Target, a DUF4296 domain-containing protein from Cytophagia (possibly just one domain of it): MSLFILACSNEKKPERLLSEAEMTRVIIEIYINEERINRMNLRRDSAEKIFSLAKPIIFEKIGVSDTLFRESLTYYAANPVALEKIYAVVVDSLNLMEQRLTVKPEEVQ

Starting minibinder, 71 residues: RRRAQEEALRNLFQEFEERYEAEGGDDDDEYERYRRMFRLVIRLYYFLGGDDEDLFEAFVNFLRYLIDEAQ

Predicted complex (target, then binder):
């Protein structure tokens, strides 16, 4: 007989969402890391192992839990106008980074 | 299974590509932004492990939304 069972009814997910800006930031970091790994030209199973190792490092660096990100992503995917806005920024940011990699002298390695 | 999910996502992307070709392709910068969104969403799902059925269904629904918006 535990009073906490009533309090643990699984209704906390919507109120603990990453903001659109935080979502954008995490997603961009994921894609930057993914691109770095892809440039290694590894076999698929080796790349998958490296991605699995990188995932917790990315979340730890950003200060966002994997669980919170997944819950937020599921929410935004069910709200497609909002997720589209997030991805519009993601795409624009990645496009700018790609241009800077081809133009910037030496800062981006 | 994971392979069934890969085939379903590939078929959705093919559907998106077919609509792009039907609309005259290549001249629409906005369409190319949607195409990149589509591919990036699929890559994110697999980066996260490709094993979350609730997320998979949410992504499938979002990808269908993108197909309609690219019109």
């Amino acid at each position: 007989m535990s009073l906490f069972i009533l309090a643990c009814s699984n209704e906390k997910k919507p109120e603990r969402l990453l903001s659109e800006a935080e979502m954008t930031r995490v997603i961009i970091e994921i894609y930057i890391n993914e691109e770095r790994i892809n440039r290694m030209n590894l076999r698929r199973d080796s790349a998958e192992k490296i991605f699995s190792l990188a995932k917790p490092i990315i979340f730890e660096k950003i200060g966002v839990s994997d669980t919170l990100f997944r819950e937020s992503l599921t929410y935004y995917a069910a709200n497609p106008v909002a997720l589209e806005k997030i991805y519009a920024v993601v795409v624009d940011s990645l496009n700018l980074m790609e241009q800077r990699l081809t133009v910037k002298p030496e800062e981006v390695q | 299974r994971r392979r069934a999910q890969e085939e379903a996502l590939r078929n959705l992307f093919q559907e998106f590509e077919e609509r792009y070709e039907a609309e005259g392709g290549d001249d629409d910068d906005e369409y190319e932004r949607y195409r990149r969104m589509f591919r990036l969403v699929i890559r994110l799902y697999y980066f996260l492990g490709g094993d979350d059925e609730d997320l998979f269904e949410a992504f499938v629904n979002f990808l269908r939304y993108l197909i309609d918006e690219a019109q």

The site lies across the target's helices, where hydrophobic residues such as I30, F69, L73, L83 and Y87 sit among the charged E34, R70, E84, D92 and E98. The binder meets it with helices 2 and 3 and the loop between them. All structures and outcomes here are predictions from modeled complexes, with nothing measured. Each round makes a few swaps in the baseline, the best design so far.

Quick sanity check on M37G+L48K+F62K: gain, loss, or wash? A large predicted loss. In the baseline, binder M37 rests against target E84, Y87 and A88, binder L48 against target F59 and F69, and binder F62 against target P80, L83 and E84. The variant cannot be placed reliably, so its contacts are unknown. Removing one hydrophobic side chain and charging the others plausibly undermines the fit, though no single swap can be blamed.

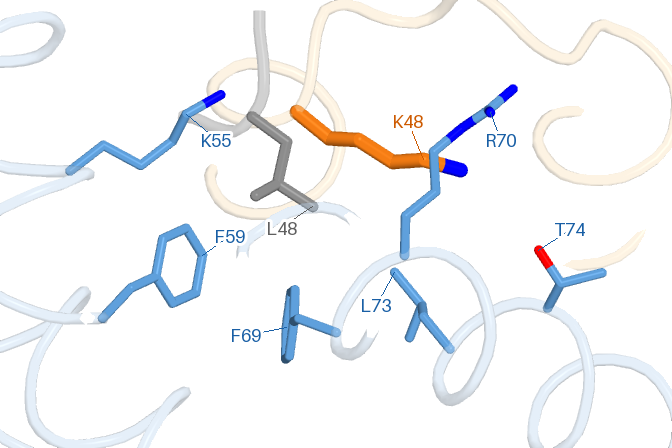
Binder swap L48K beside target F59, F69 and R70, with the old side chain gray, the new one orange and target residues blue. Throughout, dashed lines are the polar contacts of just the one model drawn; the text follows the consensus of the predictions, so the two can differ.

Would the R2K+F62L variant bind the target better or worse than the baseline? Worse, by prediction. On binder helix 3, L62 keeps target P80 and L83 but trades E84 for Y87. On helix 1, K2 gives up a marginal contact with target E48. Binder L48 also loses its backbone hydrogen bond to target K55. Losing the ring at 62 is the likelier cause, since position 2 is peripheral.

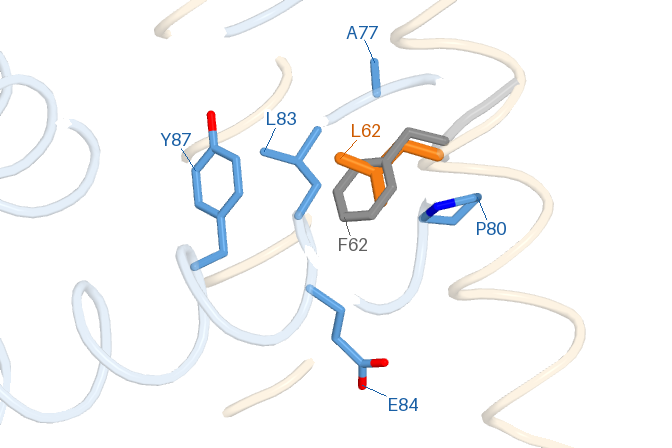
Binder swap F62L among target P80, L83, E84 and Y87.

How would binding shift if the binder took on R33N+Y34K? It is predicted to stay about level. On helix 2, binder R33's salt bridge to target D92 gives way to N33 touching target V91 and hydrogen bonding to N95. Binder K34 replaces tyrosine's hydrogen bond to target E84 with a salt bridge, while binder R36 leaves target V91. These trades may cancel, and the baseline stays.

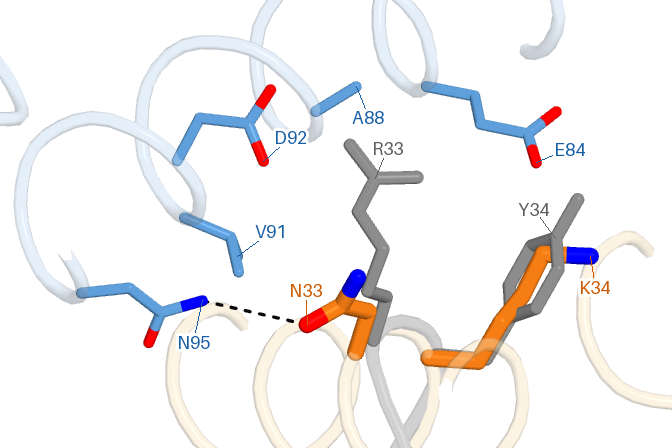
Binder swaps R33N+Y34K facing target E84, V91, D92 and N95.

Would D52S+F62M help or hurt the interaction with the target? Hurt, in the model. In the binder's loop, D52 pairs with target R70, whereas neutral serine finds no lasting partner. Binder M62 still reaches target L83 and E84 but misses P80. Either the missing charge or the exchange of a flat ring for a flexible chain could be responsible.

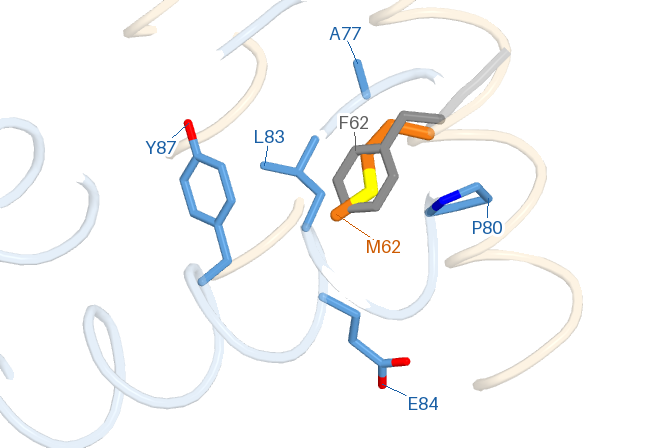
Binder swap F62M near target P80, L83 and E84.

Is L48I+G49L a gain, a loss, or a wash? A predicted wash, so neither swap is kept. At the end of binder helix 2, I48 preserves the backbone hydrogen bonds to target K55 and R70 and the contact with F69, though it loses target F59. Binder L49, like the glycine before it, only grazes the target. Position 48 seems to tolerate another hydrophobic side chain of the same size.

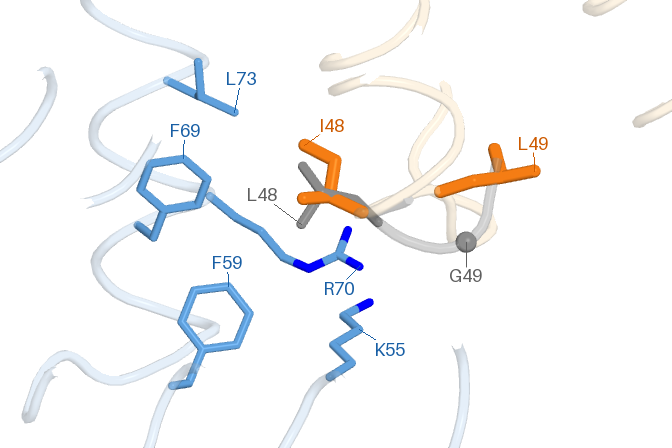
Binder swaps L48I+G49L beside target K55, F59, F69 and R70.

Would R33W+L40F bind better or worse than the baseline? The prediction is worse. Binder W33 lies against target A88 and V91 but cannot form the salt bridge to D92. In the middle of helix 2, F40 keeps target Y31 and L94 while exchanging Y87 for V91. Binder Y34 loses its hydrogen bond to target E84, and binder R36 and M37 lose target V91 and A88, respectively. The bulkier rings may be displacing their neighbors.

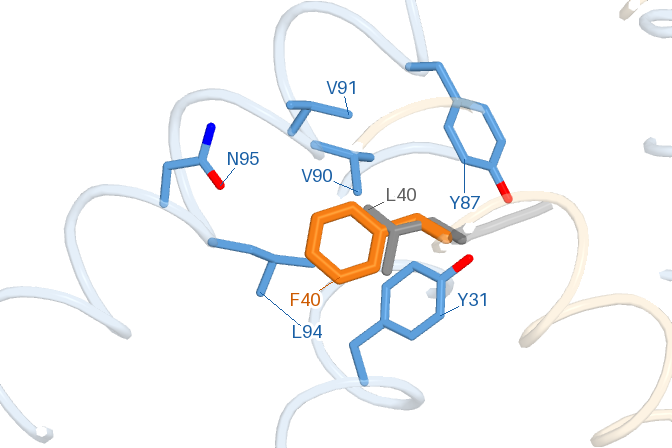
Binder swap L40F among target Y31, Y87, V91 and L94.

How would binding shift with E6I+E23S+R33K? It is predicted to strengthen, and this variant becomes the baseline. Binder K33 retains the salt bridge to target D92 and adds contact with A88 and V91, as suits a hydrocarbon stem with a charged tip. Binder R36 gains target L94, while binder L44 loses target I27. Positions 6 and 23 on helix 1 have no stable target contact before or after. K33 offers the most visible explanation, but this round does not isolate it.

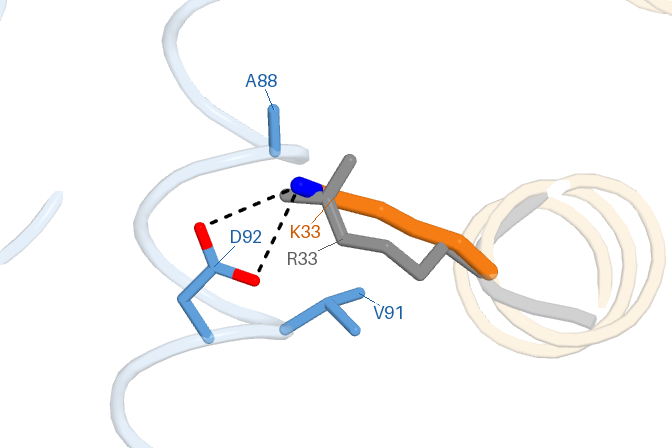
Binder swap R33K next to target A88, V91 and D92.

Would L44R+D54E help or hurt? Neither, really, as modeled, and the baseline holds. On binder helix 2, R44 keeps leucine's contacts with target I30 and F69, loses L73 and forms a salt bridge with E34. On helix 3, E54 reaches target T74, where the shorter aspartate has no steady partner. The additions may offset the lost hydrophobic contact.

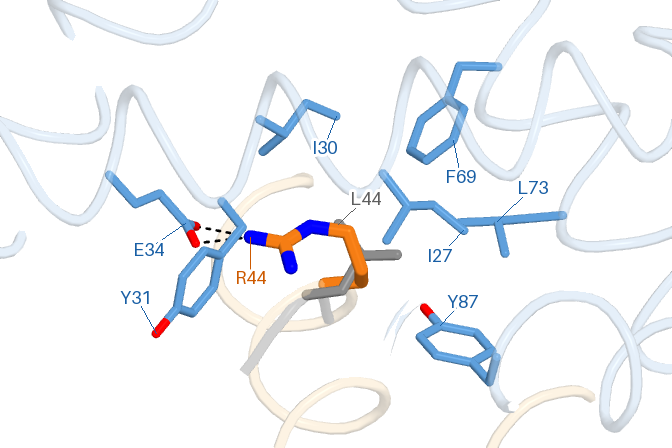
Binder swap L44R among target I30, E34, F69 and L73.

Quick check on Y34S+F47M+L55Y: gain, loss, or wash? A computed loss. Binder S34 no longer reaches target E84. Late in helix 2, binder F47 spans target I30, E34, K55, I58 and F59; methionine keeps I30 and E34 and adds Y31, but abandons the rest. Binder Y55 touches target L73 just as leucine does. Contacts elsewhere shift both ways, so the missing rings at 34 and 47 are reasonable suspects.

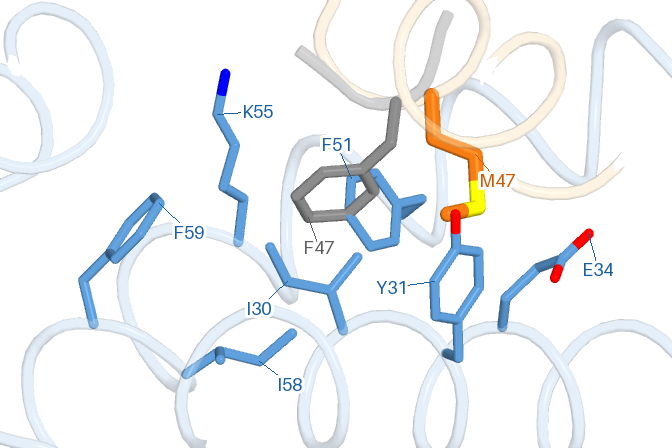
Binder swap F47M with target I30, Y31, E34, K55, I58 and F59.

Would the F47N+Y65I variant bind better or worse than the baseline? Far worse, by prediction. Binder N47 touches target I30 and hydrogen bonds to E34, but leaves K55, I58 and F59. On helix 3, binder I65 retains target P80 while losing tyrosine's contacts with V81 and E84, including the hydrogen bond to E84. Both swaps shrink a broad aromatic surface, and the new polar bond apparently cannot compensate.

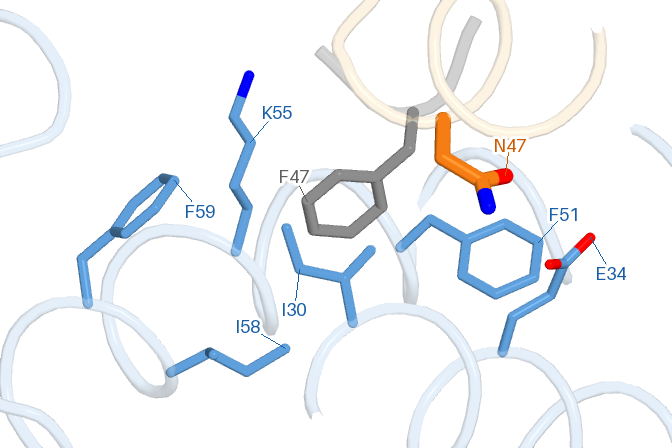
Binder swap F47N with target I30, E34, K55, I58 and F59.

How would binding shift if the binder took on V41T+L55A? It is expected to weaken. On helix 2, binder T41 stays against target Y87 and adds a hydrogen bond to it. On helix 3, A55 loses target L73 and only skims T74. Binder L40 also trades target Y31 and L94 for I27. A gap at 55 or a polar group at 41 may unsettle the hydrophobic center of the interface.

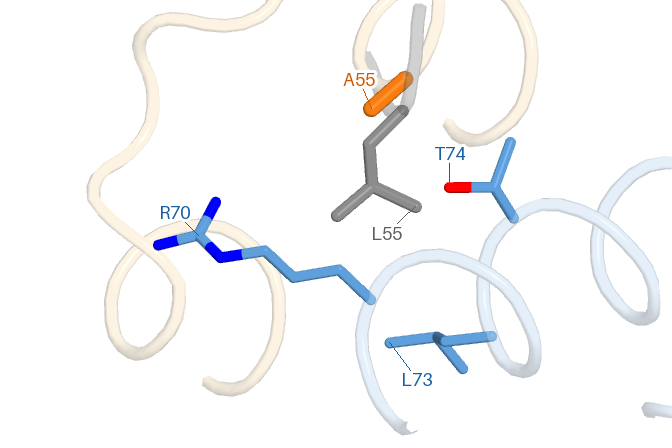
Binder swap L55A near target R70, L73 and T74.

Would F59Y+F62W+L66F help or hurt the interaction? Hurt badly, in the model. Locally, these helix 3 swaps add contacts: binder Y59 reaches target A77, binder W62 hydrogen bonds to the backbone of target P80, and binder F66 settles against target E84. On helix 2, however, K33 loses target A88 and its salt bridge to D92, and Y34 no longer leans on target E84. Extra bulk may change how the helices sit, but the contacts do not fully explain so large a drop.

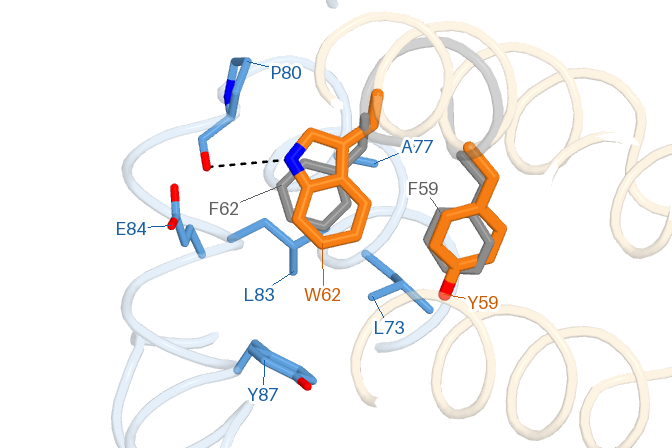
Binder swaps F59Y+F62W facing target L73, A77, P80, L83 and E84.

Is R2K+F13L a gain, a loss, or a wash? A predicted gain, and both swaps join the baseline. Neither helix 1 position holds a steady target contact before or after, and the only addition is binder L66 resting on target E84. The contacts explain little here. An effect on the binder's own fold is possible, but neither swap can take the credit alone.

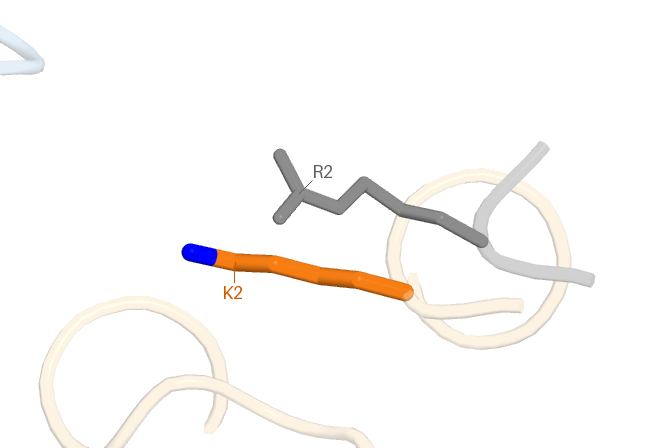
Binder swap R2K, with no target residue close enough to be drawn.

Would L44R+E69Q bind better or worse than the baseline? Worse, as computed. Binder R44 again trades target L73 for a salt bridge to E34. Near the end of helix 3, Q69 removes a negative charge close to target E84, which would ordinarily seem helpful. The earlier round with L44R comes out level, but with a different partner swap and baseline, so the cause here remains unclear.

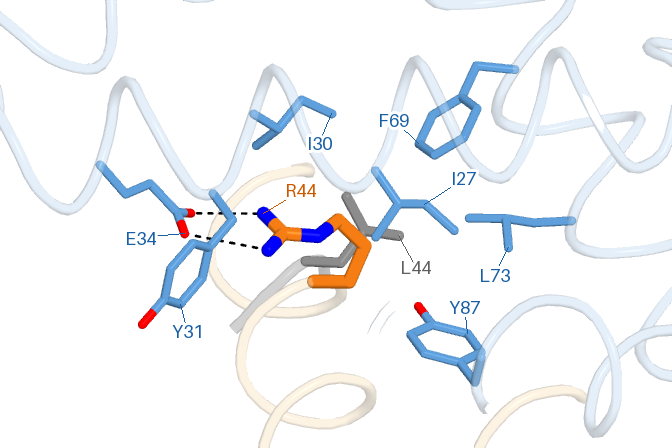
Binder swap L44R near target I30, E34, F69 and L73.

How would binding shift with M37R+L48A? It is predicted to weaken sharply. Binder R37 gains a salt bridge to target E84 and a backbone hydrogen bond to Y87, but loses A88. Binder A48 keeps its backbone bond to target R70 while losing K55, F59 and F69. Binder K33 also lets go of target A88 and D92, and binder Y34 loses its hydrogen bond to target E84. Arginine may disturb its neighbors while alanine leaves a hydrophobic patch uncovered.

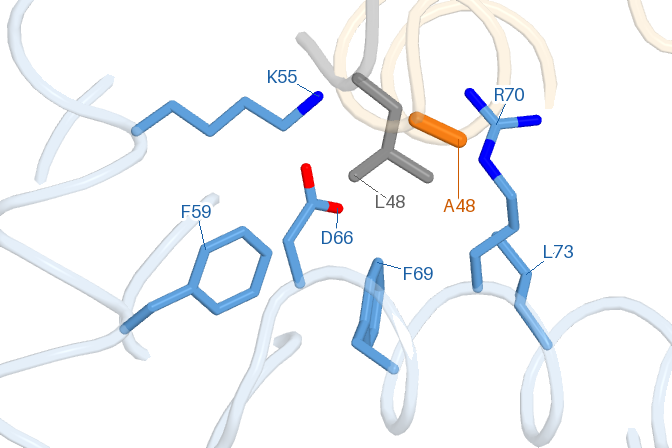
Binder swap L48A beside target K55, F59, F69 and R70.

Would M37Q+L48K+D52Y help or hurt? Hurt severely, by prediction. The model finds no reliable arrangement for this complex, so only the old contacts offer clues. The swaps put a polar side chain where binder M37 meets target Y87 and A88, put a charge where binder L48 meets target F59 and F69, and remove the acidic partner of target R70. Any of these could contribute.

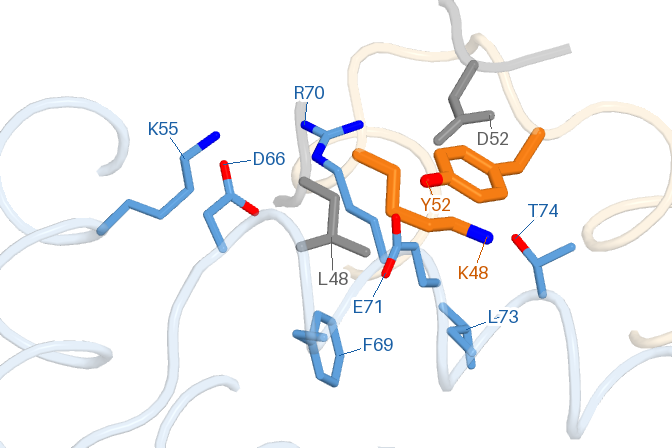
Binder swaps L48K+D52Y near target K55, F69 and R70.

The best design overall carries R2K+E6I+F13L+E23S+R33K. It is predicted to bind better than the start, and its interface is modeled with confidence.

Final sequence: RKRAQIEALRNLLQEFEERYEASGGDDDDEYEKYRRMFRLVIRLYYFLGGDDEDLFEAFVNFLRYLIDEAQ

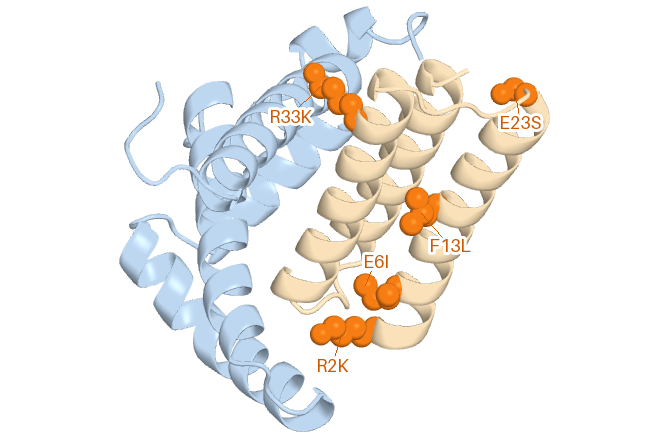
The whole final complex, with the target pale blue, the binder pale orange and side chains that differ from the start as orange spheres.

The predictions favor a closely fitted hydrophobic face bordered by matching charges, although every round combines swaps, so preferences at single positions are inferences. On binder helix 2, they favor M37, L40 and V41 around target Y87, leucine at 44 against target I30, F69 and L73, the broad ring of F47, and leucine or isoleucine at 48 against target F69. On helix 3, they favor binder L55 and F59 over target L73, with binder F62 and Y65 covering the patch around target P80 and E84.

Around that face, the favored design pairs binder K33 with target D92, binder R36 with target E98, binder R43 with target E34 and E35, and binder D52 with target R70, while binder Y34 hydrogen bonds to target E84. Helix 1 has room for change, since both improving rounds include swaps there, away from the interface.

The predictions disfavor tiny, polar or charged side chains at binder positions 37 and 48, loss of the rings at 47, 62 and 65, and added bulk at 40 or across 59, 62 and 66. A new hydrogen bond or salt bridge does not appear to improve a design when it comes at the cost of hydrophobic fit.